The surface this binder covers is mostly β-strand, with parts of helices and loops, and it mixes aromatic, aliphatic and charged side chains. It belongs to bile acid 7-alpha dehydratase from Spongiibacteraceae. Every structure and binding outcome here is computed rather than measured.

The target sequence: MTASLNALLAIETIKKLKYTYLRAVDTHDWELLTTTLSEDCSARYDDGKYSFDNRDQLINGLKGHMDSPQVITMHNCHHPEIEFIDESTATGKWYLQDLVFNKDQNWMLFGTAIYTDQYRLDDGIWRICHTEYQRIMETINAPIPATLSFTYSMFDHQ

The starting design, a 63-residue minibinder: MKIKDLTPEDIEALARRVAKKAGNDDPELLEWLVKALGRLKANGIDAEADPKRAMYEIFPRIF

Backbone model:
């Protein structure tokens, strides 16, 4: 298999990795999320307000804010720019559109951002070893408008 | 002055400053901001009580 084909396959694998990360977050699947992250995965969100030095800290931080049936999110990432540093390391920049509904605290958000991720191939498996984002913009409704009704949520029975 | 040390009067004043910084004078937003700052105080948030920091603390945007 040519070097160009190997690079394309690795890019598609890294894309699937990021998609799995986002789906795990949005579905509150913390076990699935764990599989996408290296043990030493670091993260930096919200200008460093949330900075995590490893996977366990990152998972616990996310659960502390999101492990509630009243927190409903959708993260959509697009048109990644994936660059290889070497055969086992890569970076990715992703445009993000996100929706957050926090019914516990009564606010909602629509925003855009750019992720800057690092990926590493360990024992034949690509994982996220660093993730961070910078906001482009965000909008907030606080409170959630009284006329906005949730007619369905996948978390309704939790 | 830290958010954890605000009096009720200080909270109301800070909420007005946050609303002004956001360019929004809706009374419903102001009422919501007062409640949000009250939660930060009750949780012992040790951060400066200025509008920029308050907005940063109010909305946990971790993803």
């Amino acid at each position: 298999m040519t070097a160009s084909l190997n690079a394309l396959l690795a890019i598609e694998t890294i894309k699937k990795l990021k998609y799995t990360y986002l789906r795990a977050v949005d579905t509150h699947d913390w076990e699935l999320l764990t599989t996408t992250l290296s043990e030493d995965c670091s993260a930096r969100y919200d200008d460093g307000k949330y900075s995590f030095d490893n996977r366990d800290q990152l998972i616990n931080g996310l659960k502390g804010h999101m492990d509630s049936p009243q927190v409903i999110t959708m993260h959509n990432c697009h048109h990644p720019e994936i660059e290889f540093i070497d055969e086992s390391t890569a970076t990715g920049k992703w445009y993000l559109q996100d929706l957050v509904f926090n019914k516990d605290q009564n606010w909602m958000l629509f925003g855009t951002a750019i992720y800057t991720d690092q990926y590493r191939l360990d024992d034949g498996i690509w994982r996220i070893c660093h993730t961070e984002y910078q906001r482009i913009m965000e909008t907030i409704n606080a409170p959630i408008p009284a006329t906005l009704s949730f007619t369905y949520s996948m978390f309704d029975h939790q | 002055m830290k958010i954890k040390d605000l009096t009720p009067e200080d909270i109301e004043a800070l909420a007005r400053r946050v609303a002004k910084k956001a360019g929004n004078d809706d009374p419903e937003l102001l009422e919501w901001l007062v409640k949000a700052l009250g939660r930060l105080k009750a949780n012992g948030i040790d951060a400066e009580a200025d509008p920029k920091r308050a907005m940063y603390e109010i909305f946990p945007r971790i993803f």

Each mutant is built on, and compared with, the working design, meaning the best so far. Swaps are always in the binder.

Q: Y56, in helix 3, has no assignable contacts because the starting design cannot be placed reliably on the target. How does Y56D change binding?

A: It erodes predicted binding and is dropped. The mutant cannot be placed either, so contacts offer no explanation.

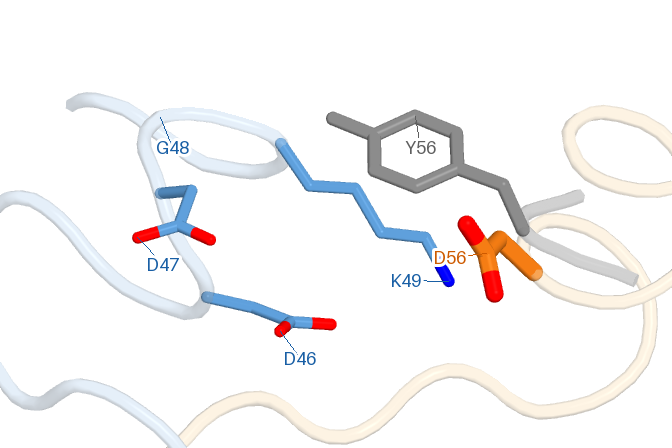
Y56D with target D46, D47, G48 and K49, showing the old side chain in gray, the new in orange and target residues in blue. Dashes in these pictures mark polar contacts in a single prediction; the text follows the consensus of the predictions, so the two can differ.

Q: The binder's loop residue R61 also has no known partners. What's R61A likely to do to binding?

A: Likely nothing. The placement is still uncertain, and the arginine stays.

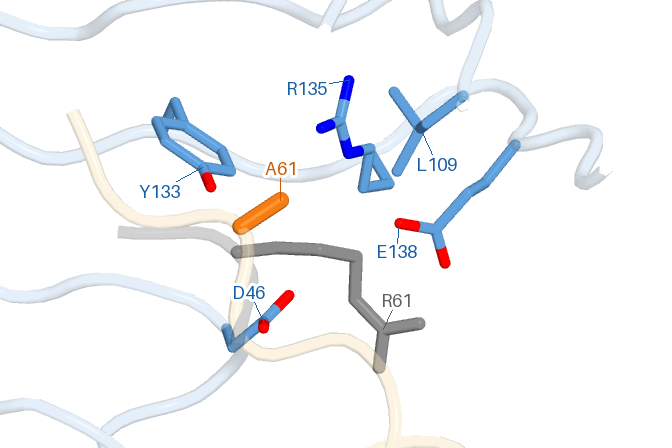
R61A with target D46, L109, Y133, R135 and E138.

Q: L29N puts a polar amide in helix 2, replacing a leucine whose contacts are unknown. Is binding tightened or loosened?

A: Loosened, by the look of the prediction, so leucine stays. No dependable complex shows why, though asparagine generally suits helices less well.

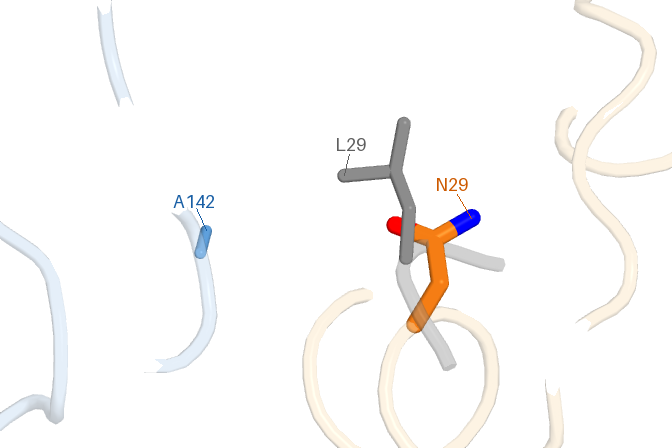
L29N with target A142.

Q: R39, also in helix 2, has no established contacts. How would you evaluate the effect of R39P on affinity?

A: Predicted affinity decreases, and the swap is discarded. The binder remains unplaced, but proline lacks a backbone NH and may disrupt the helix.

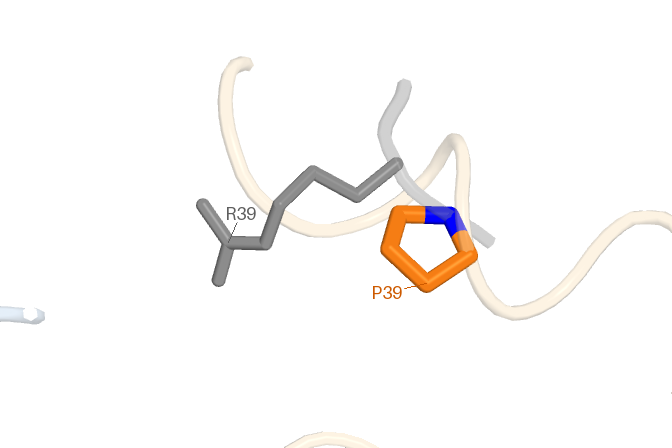
R39P, with the old binder laid onto the new pose and no target residue near enough to draw.

Q: P60K/F63H replaces two loop residues whose partners are undetermined. True or false: this mutant and the working design bind about equally?

A: False; the mutant is predicted to bind worse, and neither swap is kept. With both made together and no reliable complex, neither can be singled out.

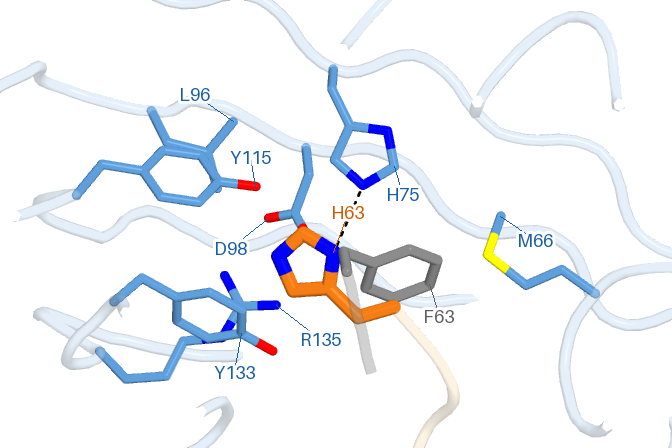
F63H with target residues including M66, H75, D98 and Y115.

Q: A22 sits in helix 1, with no contacts to go on. How does A22M change binding?

A: It boosts predicted binding greatly and enters the working design. The binder now has a well-defined position on the target, yet M22 makes no consistent contact there. The longer hydrophobic side chain may help indirectly, perhaps by steadying the binder's own fold.

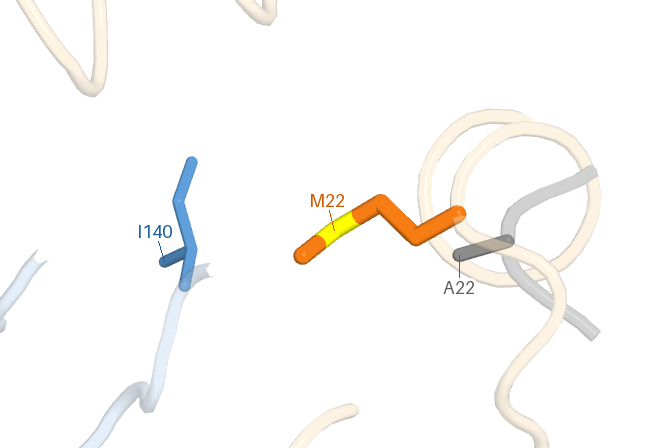
A22M with target I140.

Q: Binder R61 now rests against target L109, forms a salt bridge with E138 and makes a backbone hydrogen bond to Y133. What's R61K likely to do to binding?

A: Likely nothing, so arginine remains. Lysine preserves those interactions and also touches target D46, suggesting that either long, positive side chain suits this acidic patch.

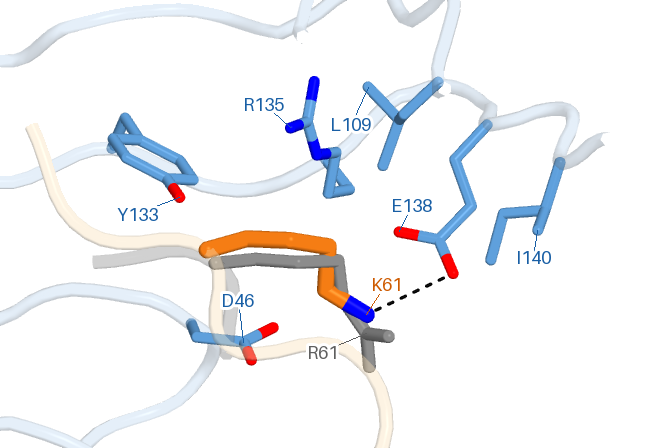
R61K with target residues including D46, L109, Y133 and E138.

Q: E57, in helix 3, only grazes target Y50. With E57P, is binding tightened or loosened?

A: Seemingly neither, as modelled, and the swap is left behind. Proline makes no lasting target contact, and the glutamate probably has little to lose.

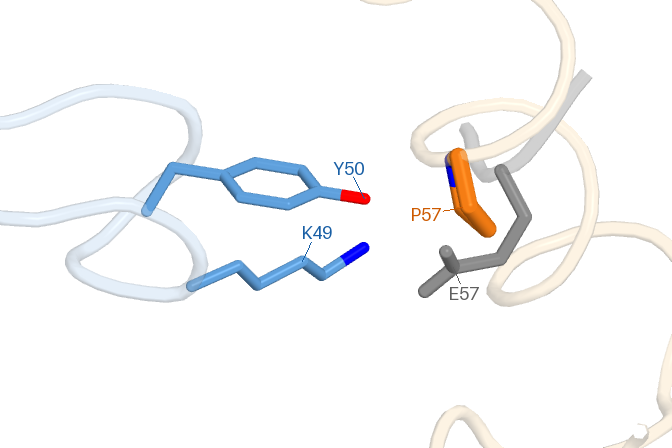
E57P with target K49 and Y50.

Q: W32, in helix 2, lies against target N106, W107, A142 and P143 and hydrogen-bonds to the N106 backbone. What is the effect of W32M on affinity?

A: Computed affinity decreases, so the working design stands. Methionine still touches target W107 and A142 but loses N106 and P143. A flexible chain probably covers this patch less well than a broad ring.

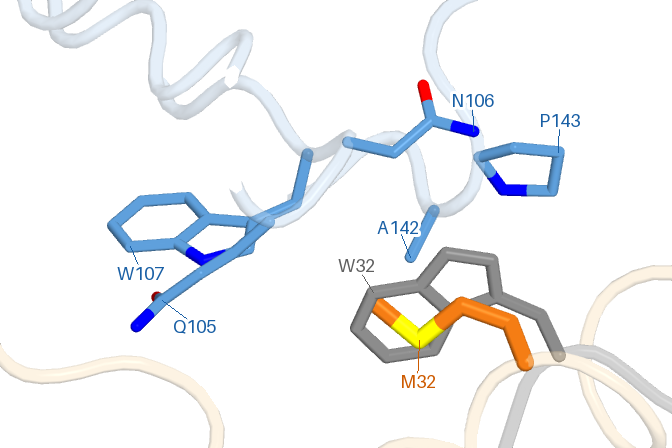
W32M with target Q105, N106, W107, A142 and P143.

Q: W32V puts a branched aliphatic side chain in place of that same tryptophan. True or false: the mutant and the working design bind about equally?

A: False; the mutant is expected to bind worse and is set aside. Valine keeps target A142 and P143 but loses N106 and W107, apparently being too short to span the patch.

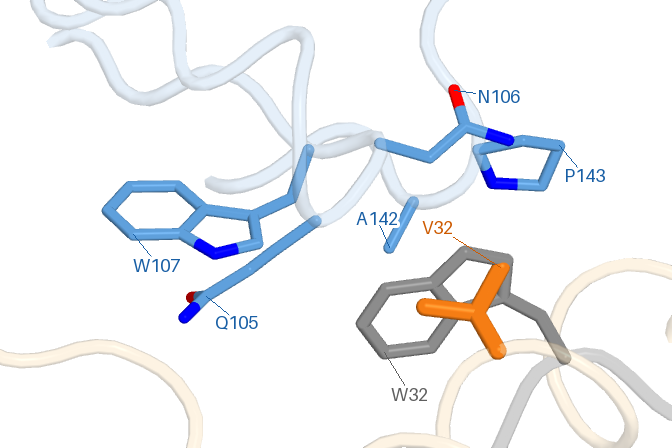
W32V with target Q105, N106, W107, A142 and P143.

Q: I58, in helix 3, just brushes target Q105 and W107. How does I58E change binding?

A: It erodes predicted binding severely and is rejected. The binder no longer has a reliable placement. Such light contacts hardly explain the loss; isoleucine may instead support the binder's core, where a charge would be costly.

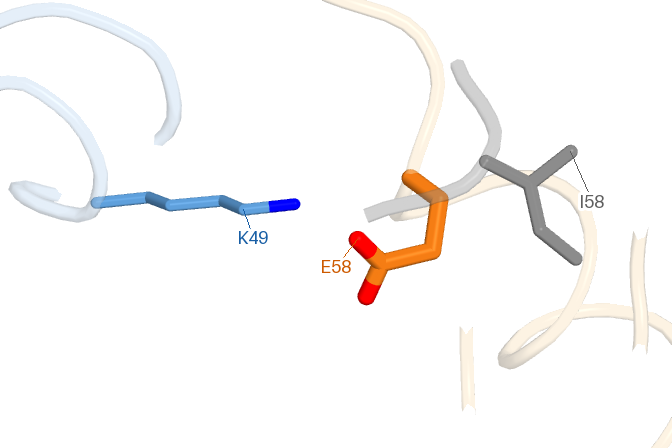
I58E with target K49.

Q: The binder's loop residue I62 nestles against target Y45, Y50 and H65. What's I62L likely to do to binding?

A: Likely nothing, and isoleucine stays. Leucine keeps those neighbors and adds the target's F52 and L62. This largely aromatic site seems content with either hydrophobic shape, and extra contacts need not bring a gain.

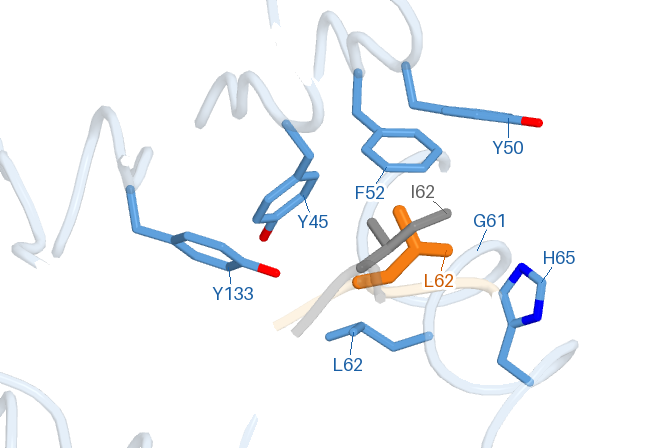
I62L with target residues including Y45, Y50, F52, L62 and H65.

Q: W32F replaces the tryptophan that spans target N106, W107, A142 and P143 and hydrogen-bonds to the N106 backbone. Is binding tightened or loosened?

A: Tightened, according to the prediction, and F32 joins the working design. Phenylalanine touches the same residues without the hydrogen bond. Taken with methionine and valine, this suggests that an aromatic face across the whole patch matters more than that bond. The smaller ring may simply fit more comfortably.

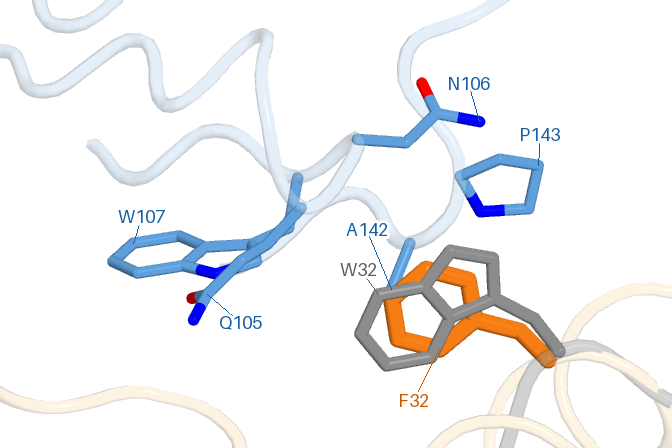
W32F with target Q105, N106, W107, A142 and P143.

Q: F63, at the binder's C-terminus, touches target M66, H75 and V100 and makes backbone hydrogen bonds to Y45 and Y115. How would you evaluate the effect of F63H alone on affinity?

A: There is no discernible effect on predicted affinity, so phenylalanine remains. Histidine hydrogen-bonds to target H75, D98 and R135 and lies against H75 and Y133, while its backbone bonds to Y21 and Y115. The polar gains plausibly offset the lost hydrophobic contact with M66 and V100.

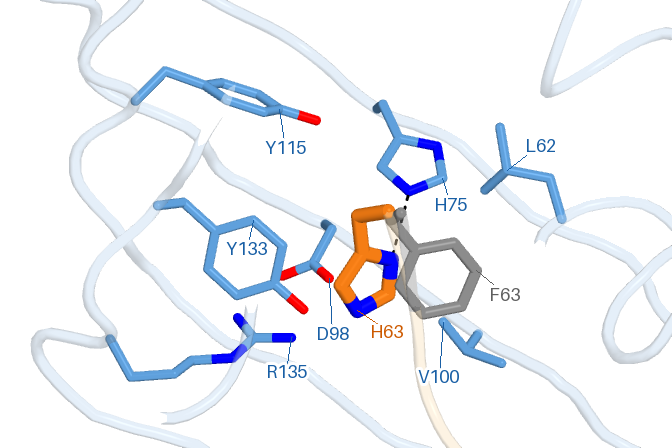
F63H with target residues including H75, D98, Y133 and R135.

Q: In helix 3, K52 has no persistent target contact, while Y56 leans on target D46 and K49. True or false: K52E/Y56V and the working design bind about equally?

A: False; the mutant is predicted to bind better, and both swaps carry forward. E52 likewise finds no steady partner, V56 touches target K49 and Y50, and binder R61 gains a backbone hydrogen bond to Y50. The neighboring binder loop may settle better, but neither swap can take the credit alone.

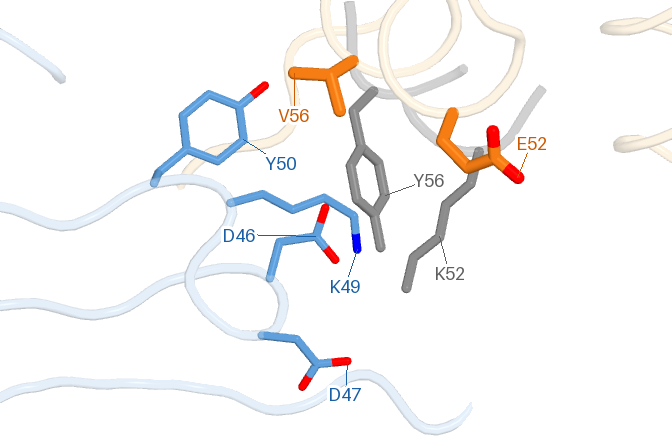
K52E/Y56V with target D46, D47, K49 and Y50.

Q: Binder V56 sits against target K49 and Y50. How does V56D change binding?

A: It boosts modelled binding and is kept. Aspartate trades that packing for a salt bridge with target K49, the likely source of the gain. Binder R61 now rests on target Y50, though it also comes near the like charge of K49, and binder F63 shifts its packing from target H75 to L109. The same aspartate fares worse than tyrosine in the starting design, so its value probably depends on the other swaps positioning the binder.

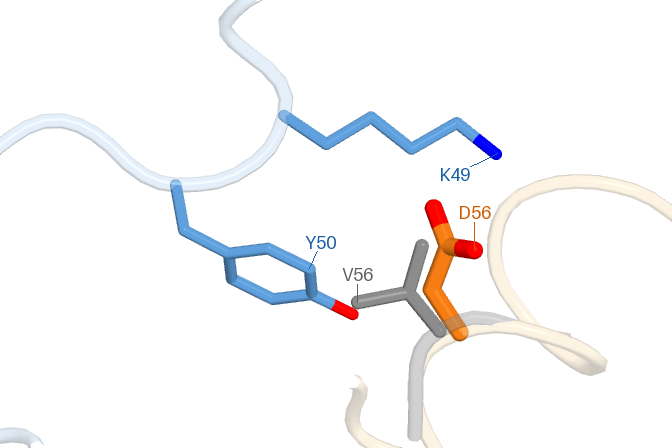
V56D with target K49 and Y50.

The best design overall is A22M/W32F/K52E/Y56D, which ranks far above the start and has a confidently predicted interface. Its sequence: MKIKDLTPEDIEALARRVAKKMGNDDPELLEFLVKALGRLKANGIDAEADPERAMDEIFPRIF

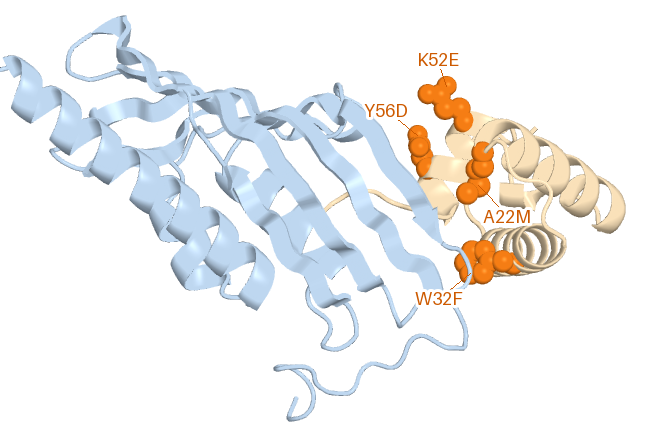
The whole final complex, with the target pale blue, the binder pale orange and side chains that differ from the start as orange spheres.

The predictions favor a binder that covers the target's W107, I140, A142 and P143 with hydrophobic side chains. Binder position 32 does best with an aromatic ring, phenylalanine ahead of tryptophan, with L29 and F59 packing nearby. Methionine is strongly favored over alanine at 22, and it touches target I140 in the final complex.

The binder's C-terminal stretch carries the rest. Once the binder is well placed, the predictions favor aspartate at 56, opposite target K49. They accept arginine or lysine at 61 beside target D46 and E138, isoleucine or leucine at 62 against target Y50 and H65, and phenylalanine or histidine at 63 near target H75.

They disfavor methionine or valine at 32 and, strongly, glutamate in place of I58. L29N, R39P and the P60K/F63H pair are also best avoided, though that evidence comes only from the unplaced starting design.